The binder covers a helical surface of methylmalonyl-CoA mutase from Phytohabitans flavus. Much of this patch consists of alanine, proline, leucine and isoleucine, with several charged side chains among them. The binder is a 64-residue minibinder that meets it mainly through its first and third helices. Every structure and binding outcome described here is a computational prediction, and none has been measured.

The target sequence, which may be a single domain of the enzyme: MPIRVAIFKPGLDSHYRGALTISRHLASRGMEVVYLGNQLPAGAARAALQEDVDVLGISSLSGNHLATVPAVIAELRAQGGQNILVVLGGIIPDIDRPLMFEAGVQRIFGPGTPLEHIAQEITLLVRERDAADASVPIGSPL

The starting binder: SPEEPREALKRAVNALVDLMAKKASLEELRREFEKRMKELNPKNQRLFRRLYESIAEYYRAQQQ

Folding the sequences together gives this model.
Amino acid sequence: MPIRVAIFKPGLDSHYRGALTISRHLASRGMEVVYLGNQLPAGAARAALQEDVDVLGISSLSGNHLATVPAVIAELRAQGGQNILVVLGGIIPDIDRPLMFEAGVQRIFGPGTPLEHIAQEITLLVRERDAADASVPIGSPL
Amino acid sequence: SPEEPREALKRAVNALVDLMAKKASLEELRREFEKRMKELNPKNQRLFRRLYESIAEYYRAQQQ
């Protein structure tokens, strides 16, 4: 099954070229990519669920990550998307990185991260999730 | 050793996100923020306040 990725920009960011460049690279690696454009957190979560994606990517270049990331994670929890992995790309100050990881972001990709590295990390995340799911014991109360 | 400061920050952030997922009011978020601040060291208090203030502004913007 191909890895499915949705990518969106919070509604305050007009810088779209980076997200499109990443989207094209991931597609060239055989991933199915849904580019959502500008979305509010609830809309992005809804689209990610409707498309049954493995990964939801947040492209943040305008500094709105401190509210956007928790809001996206909360919407995924509220709408039943807890198994969707969240990655964050863009300009994220070092001081904010612990808060993003604690909110539930799996990876942060700053400017200049090689596109192939992004693809490799997404692949690793999905494989690690799938391996963990396959190991759930029979009879677990899950 | 006692709970690491990292774990206290993790619990504080998760408490806010859980309340957001349950559509809690801004007042409920504020009460949780003040409760969790008492468990954090000064460095983590500054970080957690940055997060809370951004979330609170997001909530206010949605009321319009």

On the binder's first helix, K10 and V13 lie against target E102, and V13 also reaches A103. Further along, binder V17, M20 and A21 cover target P70, A71, I73, A74 and R77. On the third helix, binder L47 and L51 meet target L66, I95 and L99, while binder S54, I55 and Y58 cover target P41, L66, A67, P70 and A71. Salt bridges join binder D18 to target R77, binder K23 to target E75, and binder R50 to target D96.

Each step mutates the binder and compares the result with the reference, meaning the best design so far. The starting binder is the first reference.

## Step 1: V13K

As a variant of the reference, V13K is predicted to be a weaker binder of the target. The valine, on the first helix, rests against target E102 and A103. Lysine might seem a natural partner for that glutamate, but the variant cannot be placed reliably on the target. A compact nonpolar side chain probably suits this spot better than a long charged one. V13 stays.

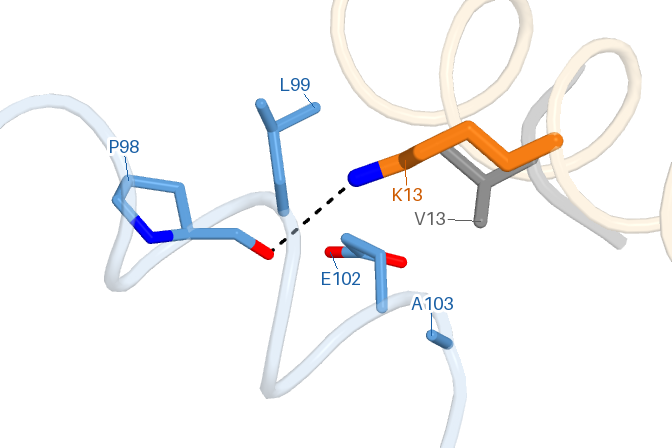
V13K beside target L99, E102 and A103, with the old side chain in gray, the new one in orange and target residues in blue. Each close-up shows one of several predicted models, with close polar atoms joined by dashes; the text follows the consensus of the predictions, so the two can differ.

## Step 2: K10G

K10G leaves the binder weaker in the prediction. The lysine, one turn before V13, lies along target E102, and with glycine the binding position becomes uncertain. Glycine has no side chain to offer and tends to loosen helices, so either effect could be responsible. The mutation is dropped.

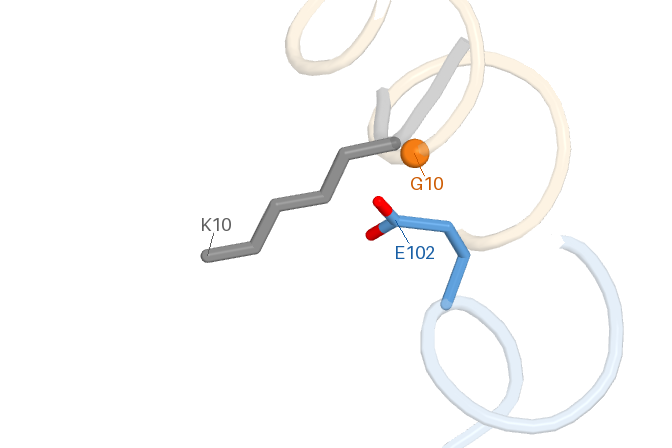
K10G near target E102, with the variant laid onto the reference pose.

## Step 3: V13R

The V13R variant is expected to bind the target less tightly than the reference. The valine's fit against target E102 and A103 again gives way to an ill-defined complex. With both lysine and arginine losing, a nearby acid appears insufficient reason to put a positive charge here, and valine is kept.

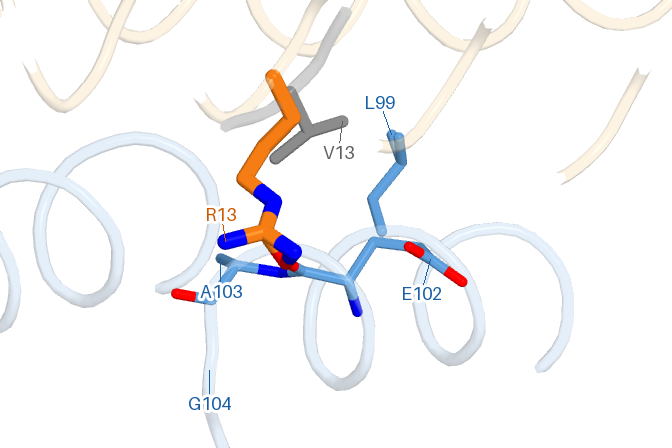
V13R with target L99, E102, A103 and G104.

## Step 4: V17E

The model's verdict on V17E is impaired binding. Binder V17, on the first helix, nestles against target I73, A74 and R77. Glutamate could in principle pair with the arginine, but no dependable binding arrangement emerges. Pressing a charge against the isoleucine and alanine likely costs more than such a pairing could return. The reference is unchanged.

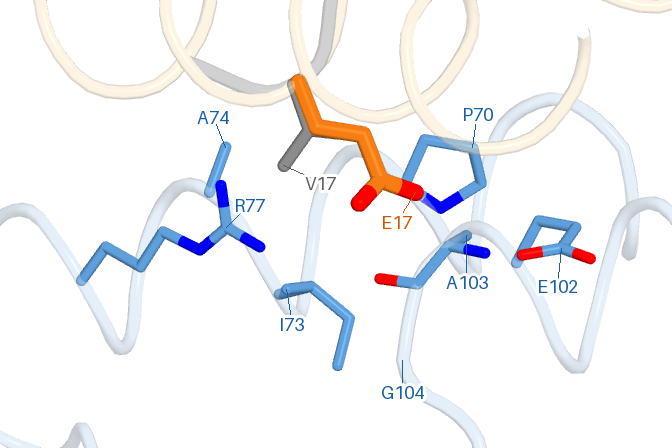
V17E laid onto the reference pose, near target P70, I73, A74 and R77.

## Step 5: V17Y

Compared with the reference, V17Y is a weaker binder by computation. Tyrosine offers plenty of nonpolar surface, yet the variant has no well-defined position on the target. Its ring may be too bulky for the space valine fills beside target I73, A74 and R77, which would make size matter as well as polarity. It is not carried forward.

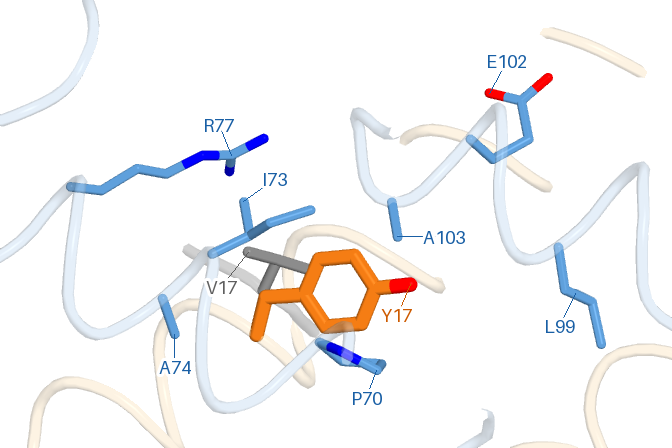
V17Y among target residues including P70, I73, A74 and R77.

## Step 6: V17D

V17D leaves the binder with lower predicted affinity. Aspartate is close to valine in size, but it brings a charge to the contact with target I73, A74 and R77, and it is a poor helix former. The complex is again uncertain. Since shortening the acid does not rescue it, the site seems to need nonpolar character. V17 remains.

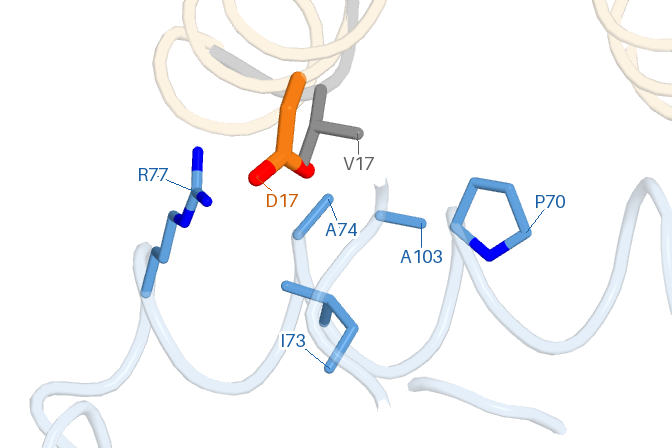
V17D laid onto the reference pose, beside target P70, I73, A74 and R77.

## Step 7: K10S

The K10S variant should, according to the model, bind less tightly than the reference. Serine is much shorter than the lysine that touches target E102, and the variant finds no settled placement. Serine and glycine both give up lysine's reach, positive charge and helix preference, so these two steps cannot tell us which matters most. K10 is retained.

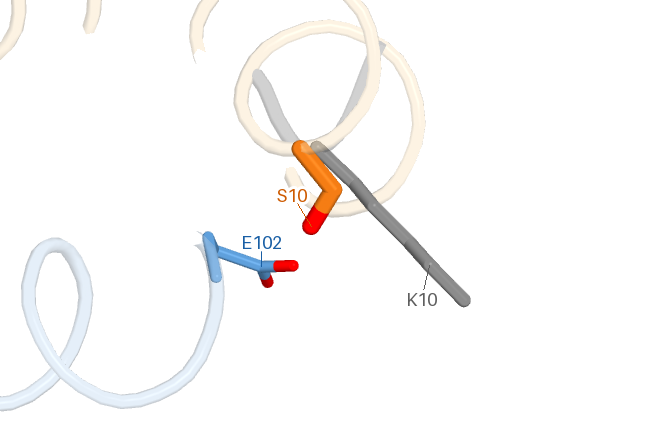
K10S and target E102, with the variant laid onto the reference pose.

## Step 8: K35R

For K35R, the computed outcome is improved binding to the target. This position lies on the binder's second helix, where neither lysine nor arginine makes a lasting contact with the target. The swap preserves the positive charge, and the contacts do not explain the gain. The K35R design becomes the reference for what follows.

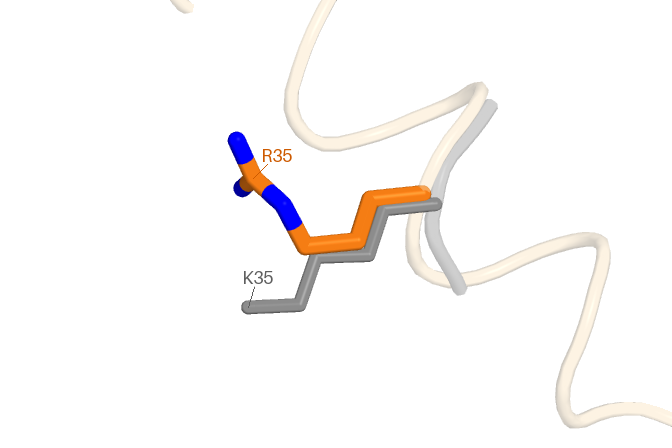
K35R, with no target residue close enough to be drawn.

## Step 9: M20E

As a variant of the new reference, M20E is predicted to be a much weaker binder. The methionine, on the first helix, covers target P70 and A71, and with glutamate the model cannot settle on a complex. Methionine is flexible and nonpolar, well suited to molding around a proline ring and a methyl group. Neither can compensate a carboxylate for lost water, which probably accounts for the drop. M20 stays.

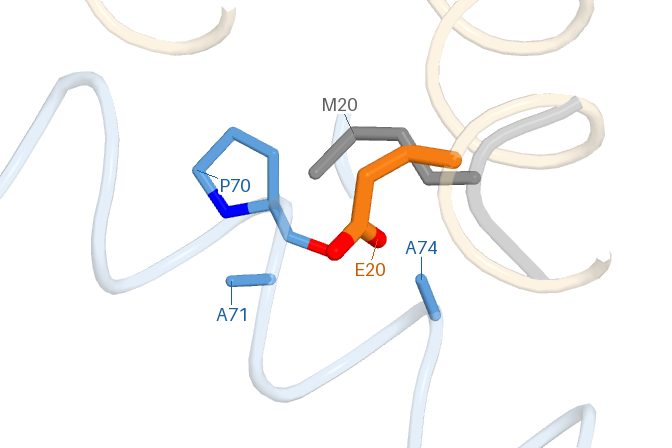
M20E laid onto the reference pose, facing target P70, A71 and A74.

## Step 10: V17A

V17A leaves the binder far weaker in the model. In the current reference, the valine touches target P70 as well as I73, A74 and R77. Alanine is nonpolar and favors helices, yet the variant's placement is unreliable, perhaps because a lone methyl group leaves the space underfilled. Taken together, the acids, tyrosine and alanine suggest that this position needs a medium-sized nonpolar side chain. Valine is kept.

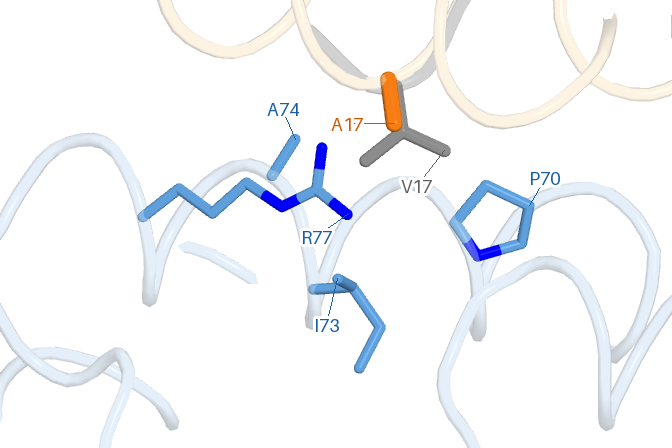
V17A with target P70, I73, A74 and R77, laid onto the reference pose.

## Step 11: L9Y

The L9Y variant is expected to hold the target less tightly than the reference. The leucine, on the first helix, only grazes target L99. Tyrosine makes fuller contact with L99 and reaches target E102, but the binder also shifts on the target. Accommodating the ring may disturb the fit elsewhere, a reminder that added local contact need not improve the whole interface. The mutation is discarded.

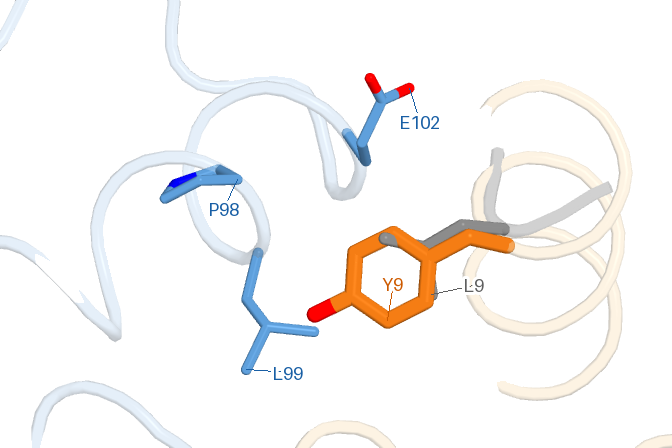
L9Y next to target P98, L99 and E102.

## Step 12: A21G

The prediction for A21G is impaired binding. The alanine, near the end of the first helix, sits against target A74, whereas glycine merely brushes target A74 and A78. Even a methyl group appears useful where two helices come this close, and glycine may also make the helix end less stable. A21 remains in the reference.

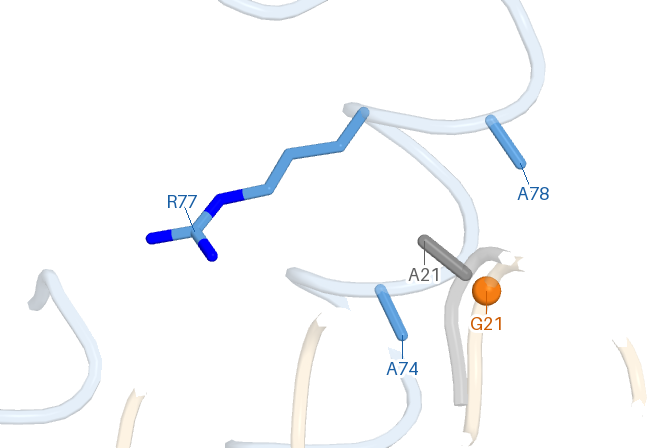
A21G opposite target A74, R77 and A78.

## Step 13: I55E

Relative to the reference, I55E is computed to be a far weaker binder. The isoleucine, on the third helix, leans on target P70, while the glutamate variant has no trustworthy binding position. The result echoes M20E, which approaches the same proline from the first helix. P70 seems to call for nonpolar cover from both sides, and I55 is kept.

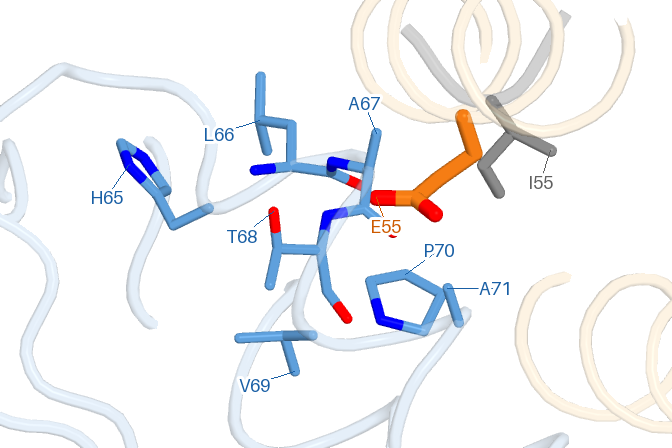
I55E laid onto the reference pose, near target L66, A67, P70 and A71.

## Step 14: L47I

L47I leaves the binder weaker by prediction. On the third helix, leucine and isoleucine both contact target I95 and L99, so the contacts alone do not explain the loss. Isoleucine branches closer to the backbone, which may fit the surface or the helix less well despite its equal size. The reference keeps L47.

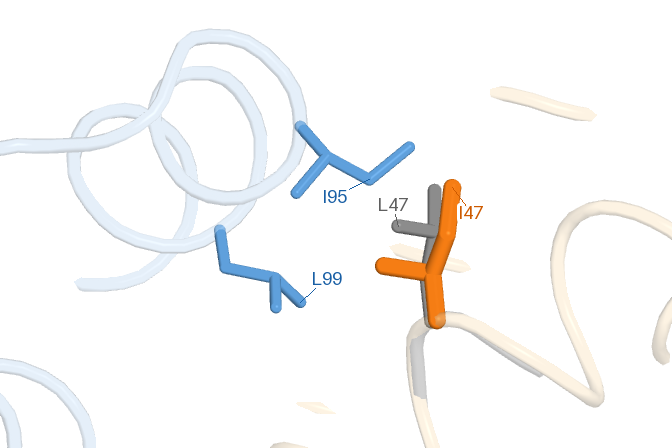
L47I against target I95 and L99.

## Step 15: L51K

The L51K variant is expected to bind much less tightly than the reference. The leucine, on the third helix, touches target L66 and L99, forming a small cluster of leucines. With lysine, no reliable complex is found. Although target D96 is nearby, putting a charge into this oily cluster is likely to be costly. L51 stays.

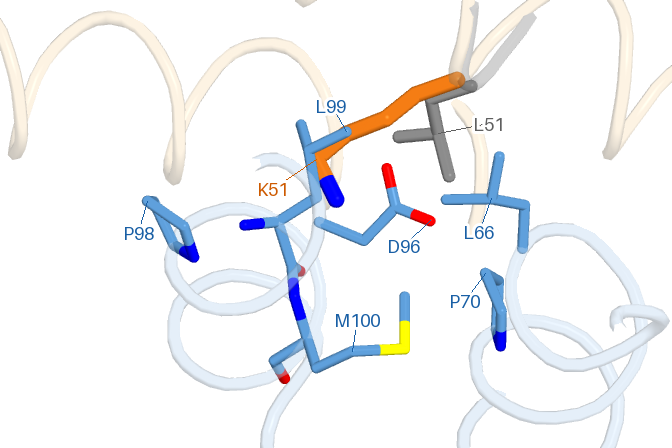
L51K laid onto the reference pose, near target L66, P70, D96 and L99.

## Step 16: S54A

For S54A, the model gives greatly improved binding. In the current reference, this third-helix serine touches target L66. Alanine keeps that contact and also meets target A67, as serine did in the starting design. Removing the hydroxyl probably spares the cost of burying a polar group against nonpolar neighbors, and alanine is also the better helix former. S54A is carried forward.

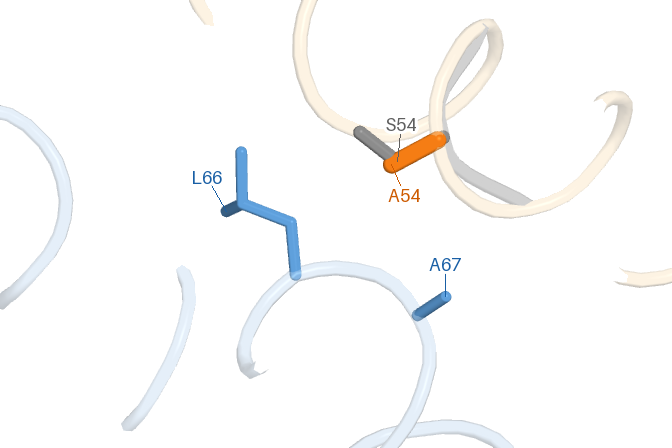
S54A beside target L66 and A67.

## The resulting design

The best design overall is K35R+S54A. Its interface is modelled with confidence, and it is predicted to bind far better than the starting binder.

Its sequence: SPEEPREALKRAVNALVDLMAKKASLEELRREFERRMKELNPKNQRLFRRLYEAIAEYYRAQQQ

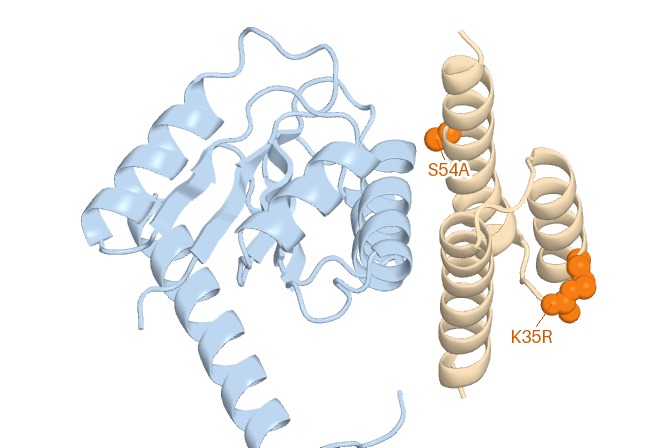
The whole final complex, with the target in pale blue, the binder in pale orange and the side chains of the K35R and S54A mutations as orange spheres.

## What this target wants

The predictions favor a closely fitted nonpolar interface across two binder helices. On the first, they favor compact V13 against target E102 and A103, medium-sized V17 against P70, I73 and A74, flexible M20 over P70 and A71, and the methyl group of A21 against A74. Lysine at binder position 10, beside target E102, is preferred to glycine or serine.

On the third helix, they favor binder L47 against target I95 and L99, L51 against L66 and L99, and I55 against P70. Binder position 54 does much better with alanine than serine opposite target L66 and A67. Away from the interface, binder R35 is favored for reasons the contacts leave open.

The final model also has binder Y58 over target P41, A67 and A71, a hydrogen bond from binder N14 to target R77, and the original salt bridges from binder D18, K23 and R50. None of these positions is mutated here, so their importance is untested.

The predictions argue against placing charges in the nonpolar contacts, as tried at binder positions 13, 17, 20, 51 and 55, even where an opposite charge lies close by. They also disfavor tyrosine at 9 or 17, smaller side chains at 10, 17 or 21, and isoleucine in place of leucine at 47.